Student: The target is Down syndrome critical region protein 3, from Rotaria.

Target sequence: MRKLLESTHKIDVPKFKISGNLDSLCCSITKPFSGELIVEESELPIKSIEVQLLRVETCGCAEGFSRDSTEIQNIQIGDGNVVRKIAIPILMLFPRTFTCPTLLTVNFKIEFELSIVLVFEDDRMVSENFPIKLTRY

Starting minibinder: RKYFDEKKEQDALEEFLEEYGISENSLIGKYLEYDDENDEVYVKDGNEDFFEEFEEALEEFYDEYIKDR

A model of the two together, with the target as the first chain:
Amino acid sequence: MRKLLESTHKIDVPKFKISGNLDSLCCSITKPFSGELIVEESELPIKSIEVQLLRVETCGCAEGFSRDSTEIQNIQIGDGNVVRKIAIPILMLFPRTFTCPTLLTVNFKIEFELSIVLVFEDDRMVSENFPIKLTRY
Amino acid sequence: RKYFDEKKEQDALEEFLEEYGISENSLIGKYLEYDDENDEVYVKDGNEDFFEEFEEALEEFYDEYIKDR
Repeated sequence: MRKLLESTHKIDVPKFKISGNLDSLCCSITKPFSGELIVEESELPIKSIEVQLLRVETCGCAEGFSRDSTEIQNIQIGDGNVVRKIAIPILMLFPRTFTCPTLLTVNFKIEFELSIVLVFEDDRMVSENFPIKLTRY
Repeated sequence: RKYFDEKKEQDALEEFLEEYGISENSLIGKYLEYDDENDEVYVKDGNEDFFEEFEEALEEFYDEYIKDR
């Protein structure tokens, strides 16, 4: 287990600490993404915990690059004020469309990120993004 | 620059674009021009480095997933 998300480096958020394990950051798109998450502490009740898959396109030339990020999957792993210090499983199927092997070239890229999103009962939100590499097999 | 794909290679191109989610609405797809009348895709002049990299990605896809079908 490691720290995934905490209030220490966030402005104007409740005190909280999230730990967990993302089983691999190099993932086959034919298998579920897996891991676990623990809410160690939270000053406010939690409304939801979500995992999002982001597709990030980068394209351009020496003049400059443009970047476009799209949410292509969202799952809820926690509904309401989840029990503290108990592991919550993460299991996410990659969507059929817009997921592909990570493609890195000089002039264009297709990359992916996982975003762990914590929503408090007062609707304040915090998130942390984790780059991942996708392969077909 | 304009590219004409053979029918078999055009099918591979369409599958590649679908698999990688590249369309005229995507950031990367804006570098590609699609000719609906001839079902062709090409890149604009002045984007030769982009095109070379795109062709290499497409060739790798074809070799790995299409050629041996």

Everything said here about structures and binding comes from computational predictions, not measurements.

Does Y20D+F54V in the binder give the target a stronger partner than the starting design?

Tutor: No, a far weaker one is predicted. In the starting design, binder Y20 on helix 1 lies against target C100, P101, L103 and I110 and makes a backbone hydrogen bond to target R55. Binder F54 on helix 3 meets target F108. The variant has no reliable placement. A charge in that hydrophobic patch is probably costly, though shrinking F54 may contribute.

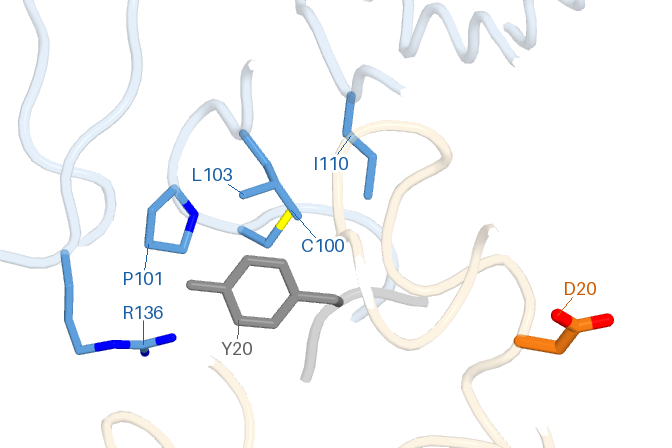
Y20D overlaid on the earlier pose, with the old side chain gray, the new one orange, and target C100, P101, L103, I110 and R136 blue. In every panel, a dashed line is a polar contact in that particular model; a bond that most other predictions lack is treated as absent in the text.

Student: Does I28E+Y65E make the binder less effective at binding?

Tutor: Yes, far less effective in the prediction. Binder I28 on helix 2 nestles against target E57, C59, F108 and I110, while binder Y65 on helix 3 hydrogen-bonds to target R136. No convincing complex emerges afterward. Glutamate at 28 would face both nonpolar surface and another acid, a plausible cause.

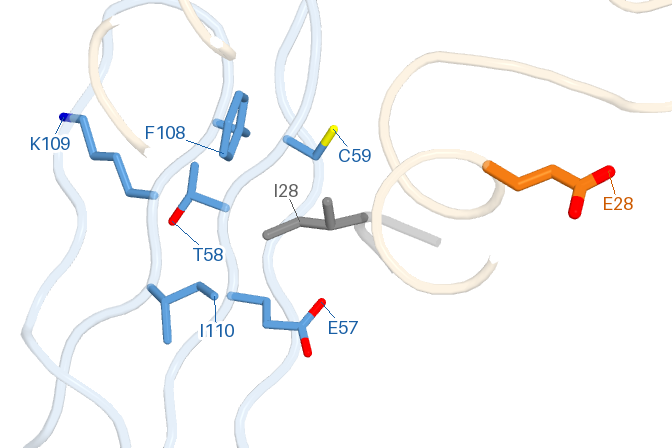
I28E overlaid on the earlier pose, near target E57, C59, F108 and I110.

Student: Does E53L+F61W bind less or more avidly than the starting design?

Tutor: Less avidly, as modelled. Binder E53 on helix 3 hydrogen-bonds to target T105 and N107 and to the backbone of V106 and N107. Leucine still touches V106 and N107 but loses those bonds, which may explain the decline. Binder F61 only grazes target R136, and tryptophan finds no lasting contact. The binder also loses A57's contact with target L103, plus E19's packing and Y65's hydrogen bond at target R136.

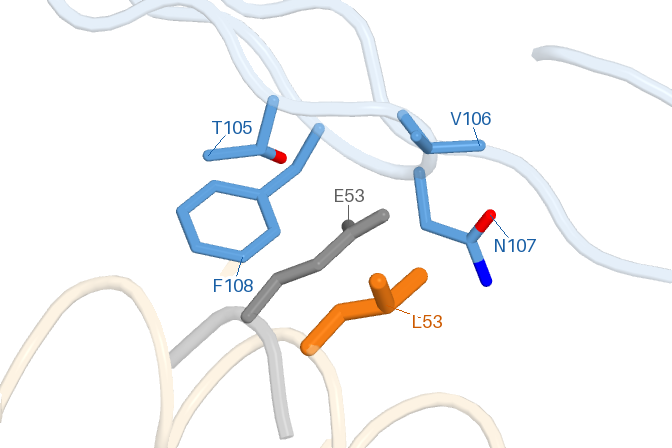
E53L beside target T105, V106, N107 and F108.

Student: Does S26T+A57V enhance binding?

Tutor: Yes, it enhances predicted binding, and both substitutions carry forward. Binder A57 on helix 3 touches target L103, and valine reaches target F108 too. In the binder's loop, S26 brushes target E57, while threonine brushes E57 and F98. Fuller hydrophobic packing by valine is a reasonable inference, but neither substitution is tested alone.

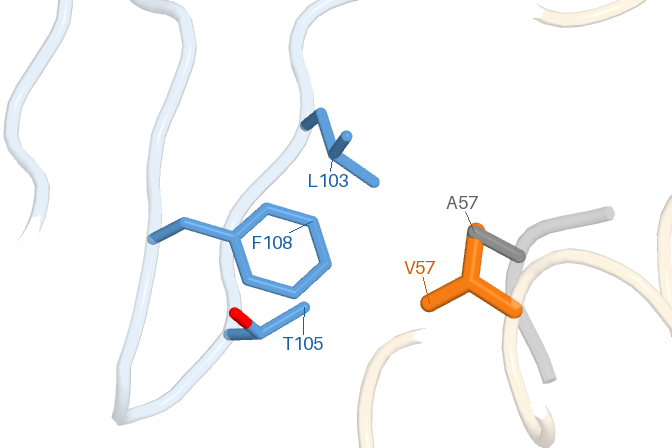
A57V beside target L103, T105 and F108.

Student: Does L27E+F54L give the target a stronger partner than the best design so far?

Tutor: No, a roughly equivalent one is predicted, so it is not kept. Binder L27 on helix 2 spans target E57 to C59 and S66 to D68. Glutamate gives up T58, C59 and R67 and sits near the like-charged D68, but gains a hydrogen bond to S66. Binder L54 preserves the contact with target F108, while binder Y20 loses a hydrogen bond to target R136. Gains and losses may cancel.

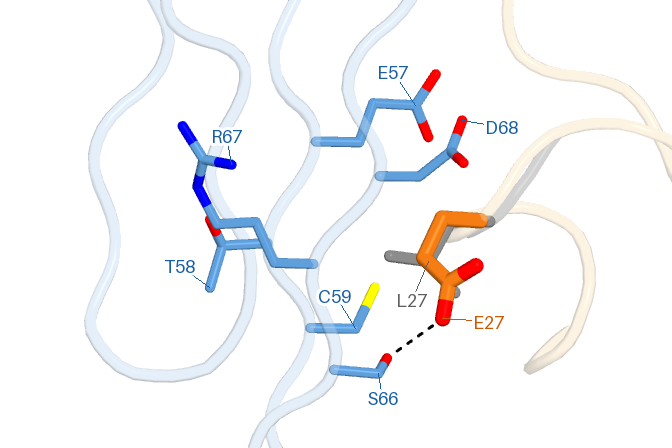
L27E beside target E57, C59, S66 and D68.

Student: Does I28F+F54Y render the binder less effective?

Tutor: Yes, its computed binding is far poorer. Binder I28 and F54 both rest on target F108, and I28 also touches target E57 and I110. The variant cannot be placed with confidence. A ring at 28 and an added hydroxyl at 54 may crowd this shared surface.

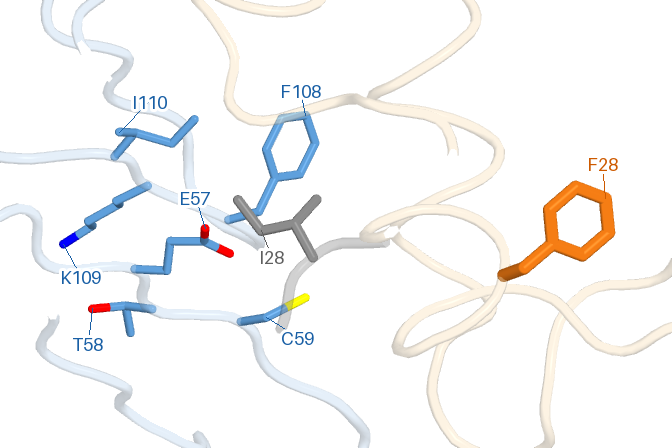
I28F overlaid on the earlier pose, near target E57, F108 and I110.

Student: Does F16M+Y65L bind less or more avidly than the best design so far?

Tutor: Far less avidly, the prediction says. Binder F16 on helix 1 only skims target L103, and binder Y65 lies against target R136 and hydrogen-bonds to it. The variant has no dependable pose. Leucine cannot supply that bond, and methionine might support the binder's fold less well, but the cause is unresolved.

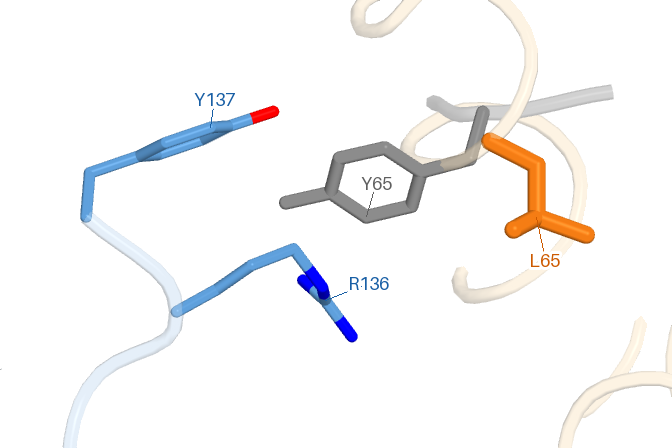
Y65L overlaid on the earlier pose, near target R136 and Y137.

Student: Does G21Q+I22W enhance binding?

Tutor: No, it sharply reduces modelled binding. In the binder's loop, G21 makes a backbone hydrogen bond to target R55, and I22 touches target I110. The variant's position is uncertain. Glycine permits backbone shapes that glutamine resists, and tryptophan is much bulkier than isoleucine, so either could unseat the loop.

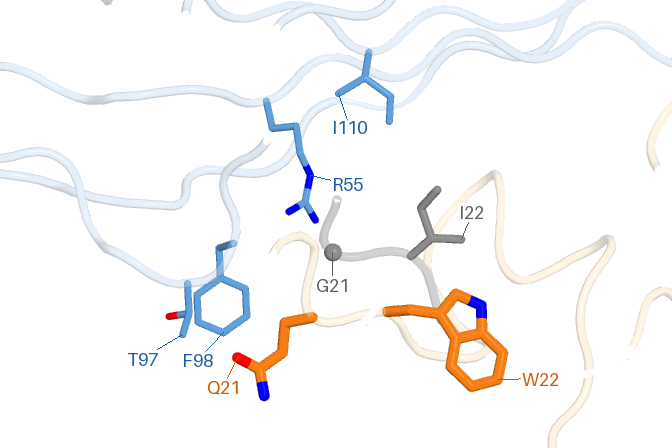
G21Q+I22W with target R55, T97, F98 and I110.

Student: Does L27Y+Y65E give the target a stronger partner?

Tutor: No, a much weaker one is expected. Binder Y27 keeps the backbone bond to target E57 and adds a hydrogen bond to target S66, but loses target T58 and R67. Binder E65 no longer holds target R136, and binder Y20 loses its bond to that arginine, though binder V57 gains target T105. The losses around R136 may matter most. An opposite charge does not guarantee a salt bridge.

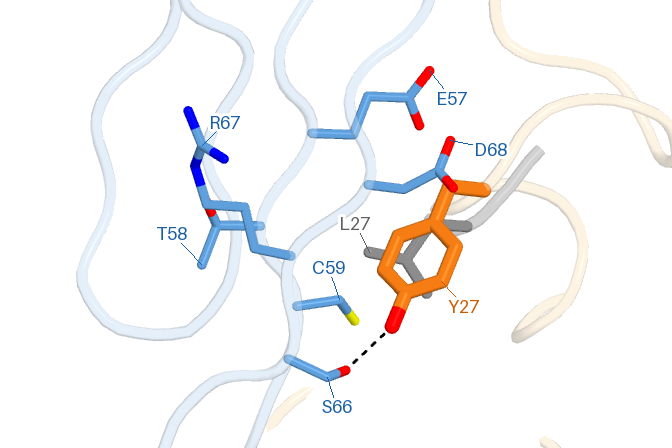
L27Y beside target E57, C59, S66 and D68.

Student: Does L27I+V57K make the binder less effective?

Tutor: Yes, far less effective, as computed. Binder L27 covers the target strands around E57 and S66, and binder V57 sits on target L103 and F108. No trustworthy arrangement remains. Lysine seems poorly suited to that greasy patch, although isoleucine's branching near the backbone could also disturb helix 2.

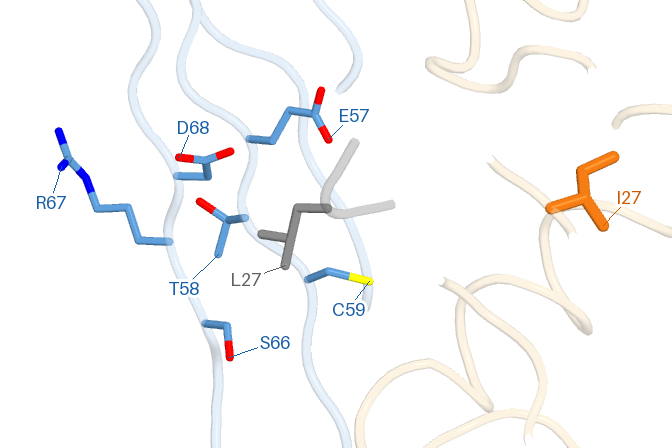
L27I overlaid on the earlier pose, near target E57, C59, S66 and D68.

Student: Does F16Y+E53K bind less or more avidly?

Tutor: Much less avidly in the model. Binder F16 lightly touches target L103, and binder E53 hydrogen-bonds to the target loop from T105 to N107. The variant finds no clear seat. Lysine's side chain cannot accept hydrogen bonds as glutamate's does, and the hydroxyl at 16 may be a further burden.

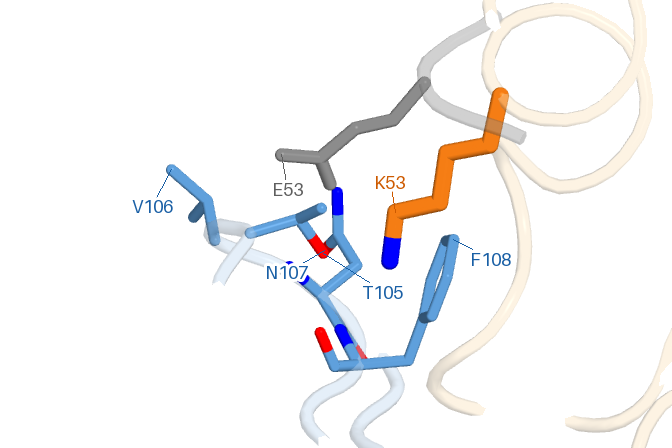
E53K overlaid on the earlier pose, near target T105, V106, N107 and F108.

Student: Does F54L+Y65R enhance binding?

Tutor: Yes, predicted binding improves, and this becomes the best design so far. Binder L54 contacts target F108, as phenylalanine does. Binder R65 still lies against target R136, but gives up tyrosine's hydrogen bond and brings like charges together. Binder Y20 also loses its bond to R136. These contacts do not explain the gain.

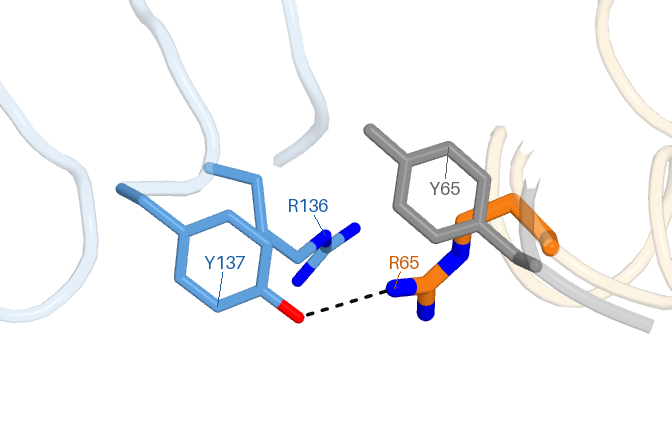
Y65R beside target R136 and Y137.

Student: Does L27E+E53S give the target a stronger partner than that design?

Tutor: Yes, a stronger one is predicted, and both substitutions stay. Binder E27 again trades some packing for a hydrogen bond to target S66, close to target D68. Binder S53 lets go of target T105 and V106 but keeps hydrogen bonds to N107, including its backbone. Binder F16 now settles on target L103, while binder F50 leaves target C59. Serine may preserve bonding that leucine and lysine cannot offer, but L27E has a different companion in round five, so the credit cannot be divided.

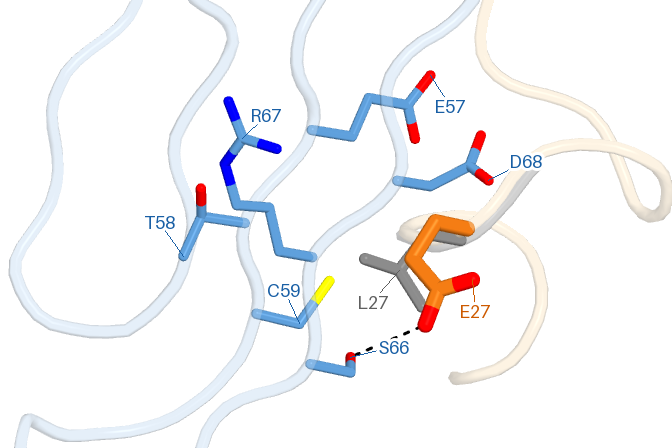
L27E with target E57, T58, C59, S66, R67 and D68.

Student: Does F16W+E19K render the binder less effective?

Tutor: Yes, expected binding falls steeply. On the binder's helix 1, F16 rests against target L103 and E19 forms a salt bridge with target R136. The variant lacks a credible pose. Lysine would remove that bridge, and tryptophan may be too large beside L103.

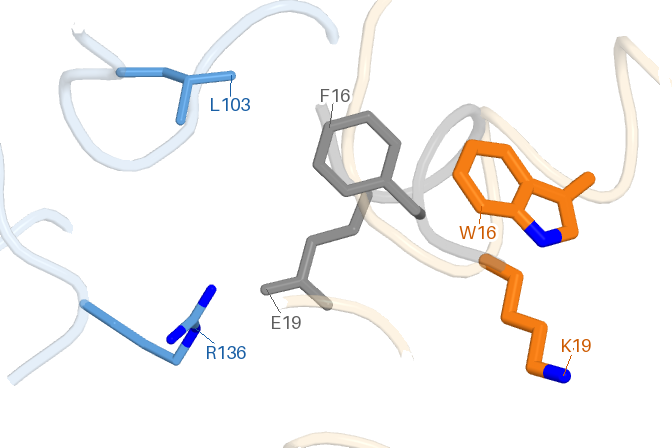
F16W+E19K overlaid on the earlier pose, near target L103 and R136.

Student: Does D39G+D49A bind less or more avidly than the best design so far?

Tutor: About equally avidly, by prediction, and it is not carried forward. Binder position 39, on strand 2, has no persistent target contact with either residue. Binder D49 on helix 3 grazes target N107, and alanine makes a backbone hydrogen bond to it, without evident net benefit.

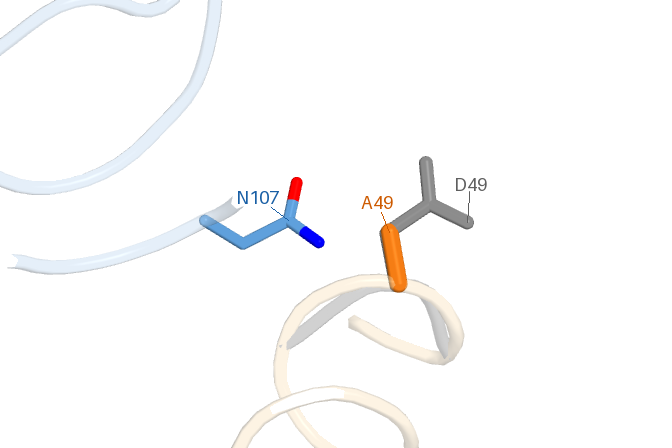
D49A beside target N107.

Student: Does F50M+E64Q enhance binding?

Tutor: No, it greatly reduces computed binding. On the binder's helix 3, F50 presses against target F108, while E64 scarcely reaches target R136. The variant has no well-defined placement. Losing the contact between aromatic rings is a plausible cause, though removing the charge at 64 could contribute.

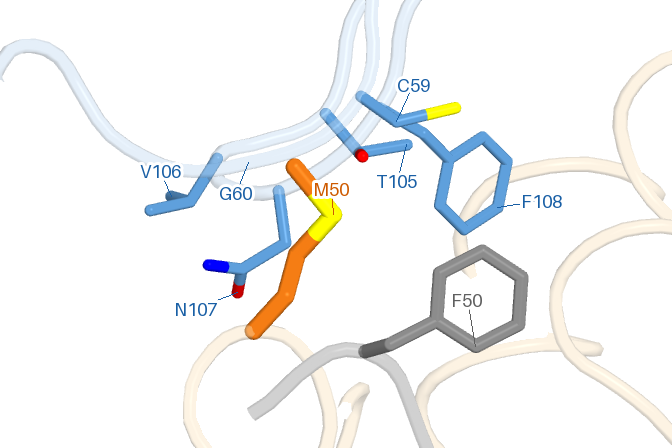
F50M overlaid on the earlier pose, near target C59, G60, N107 and F108.

Student: Which design is best overall?

Tutor: The one from round thirteen, carrying S26T+L27E+E53S+F54L+A57V+Y65R. It is predicted to bind far better than the start, with a confidently modelled interface.

Final sequence: RKYFDEKKEQDALEEFLEEYGISENTEIGKYLEYDDENDEVYVKDGNEDFFESLEEVLEEFYDERIKDR

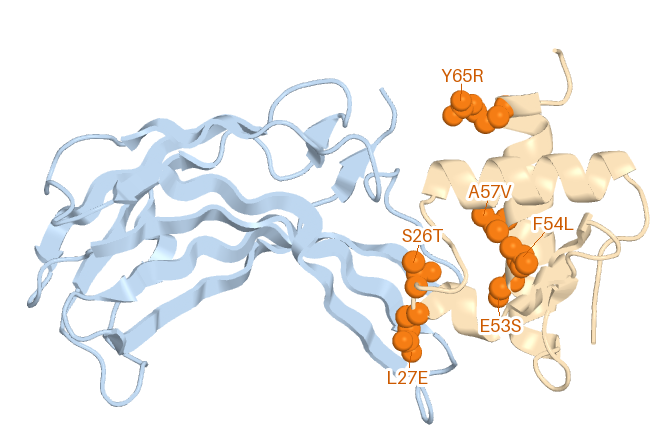
The final complex, with the target pale blue, the binder pale orange and side chains that differ from the start as orange spheres.

Student: What does this target want from a binder?

Tutor: The predictions favor closely fitted hydrophobic side chains over target L103, F108 and I110. The binder supplies aromatic F16, Y20 and F50 and aliphatic I22, I28, L54 and V57.

Around that core, they favor polar contacts: binder E19 pairs with target R136, a small hydrogen-bonding serine at binder 53 meets target N107, and binder E27 reaches target S66. Backbone bonds join binder Y20 and G21 to target R55, and binder E27 and I28 to target E57. At binder 65, the better designs have tyrosine or arginine lying against target R136.

Since the substitutions come in pairs, each warning is an inference. In the binder, the predictions argue against charges at 20, 28 or 57, lysine at 19 or 53, leucine at 53, and glutamate or leucine at 65. They also disfavor extra bulk at 16, 21, 22 or 28, and giving up the aromatic ring at 16 or 50.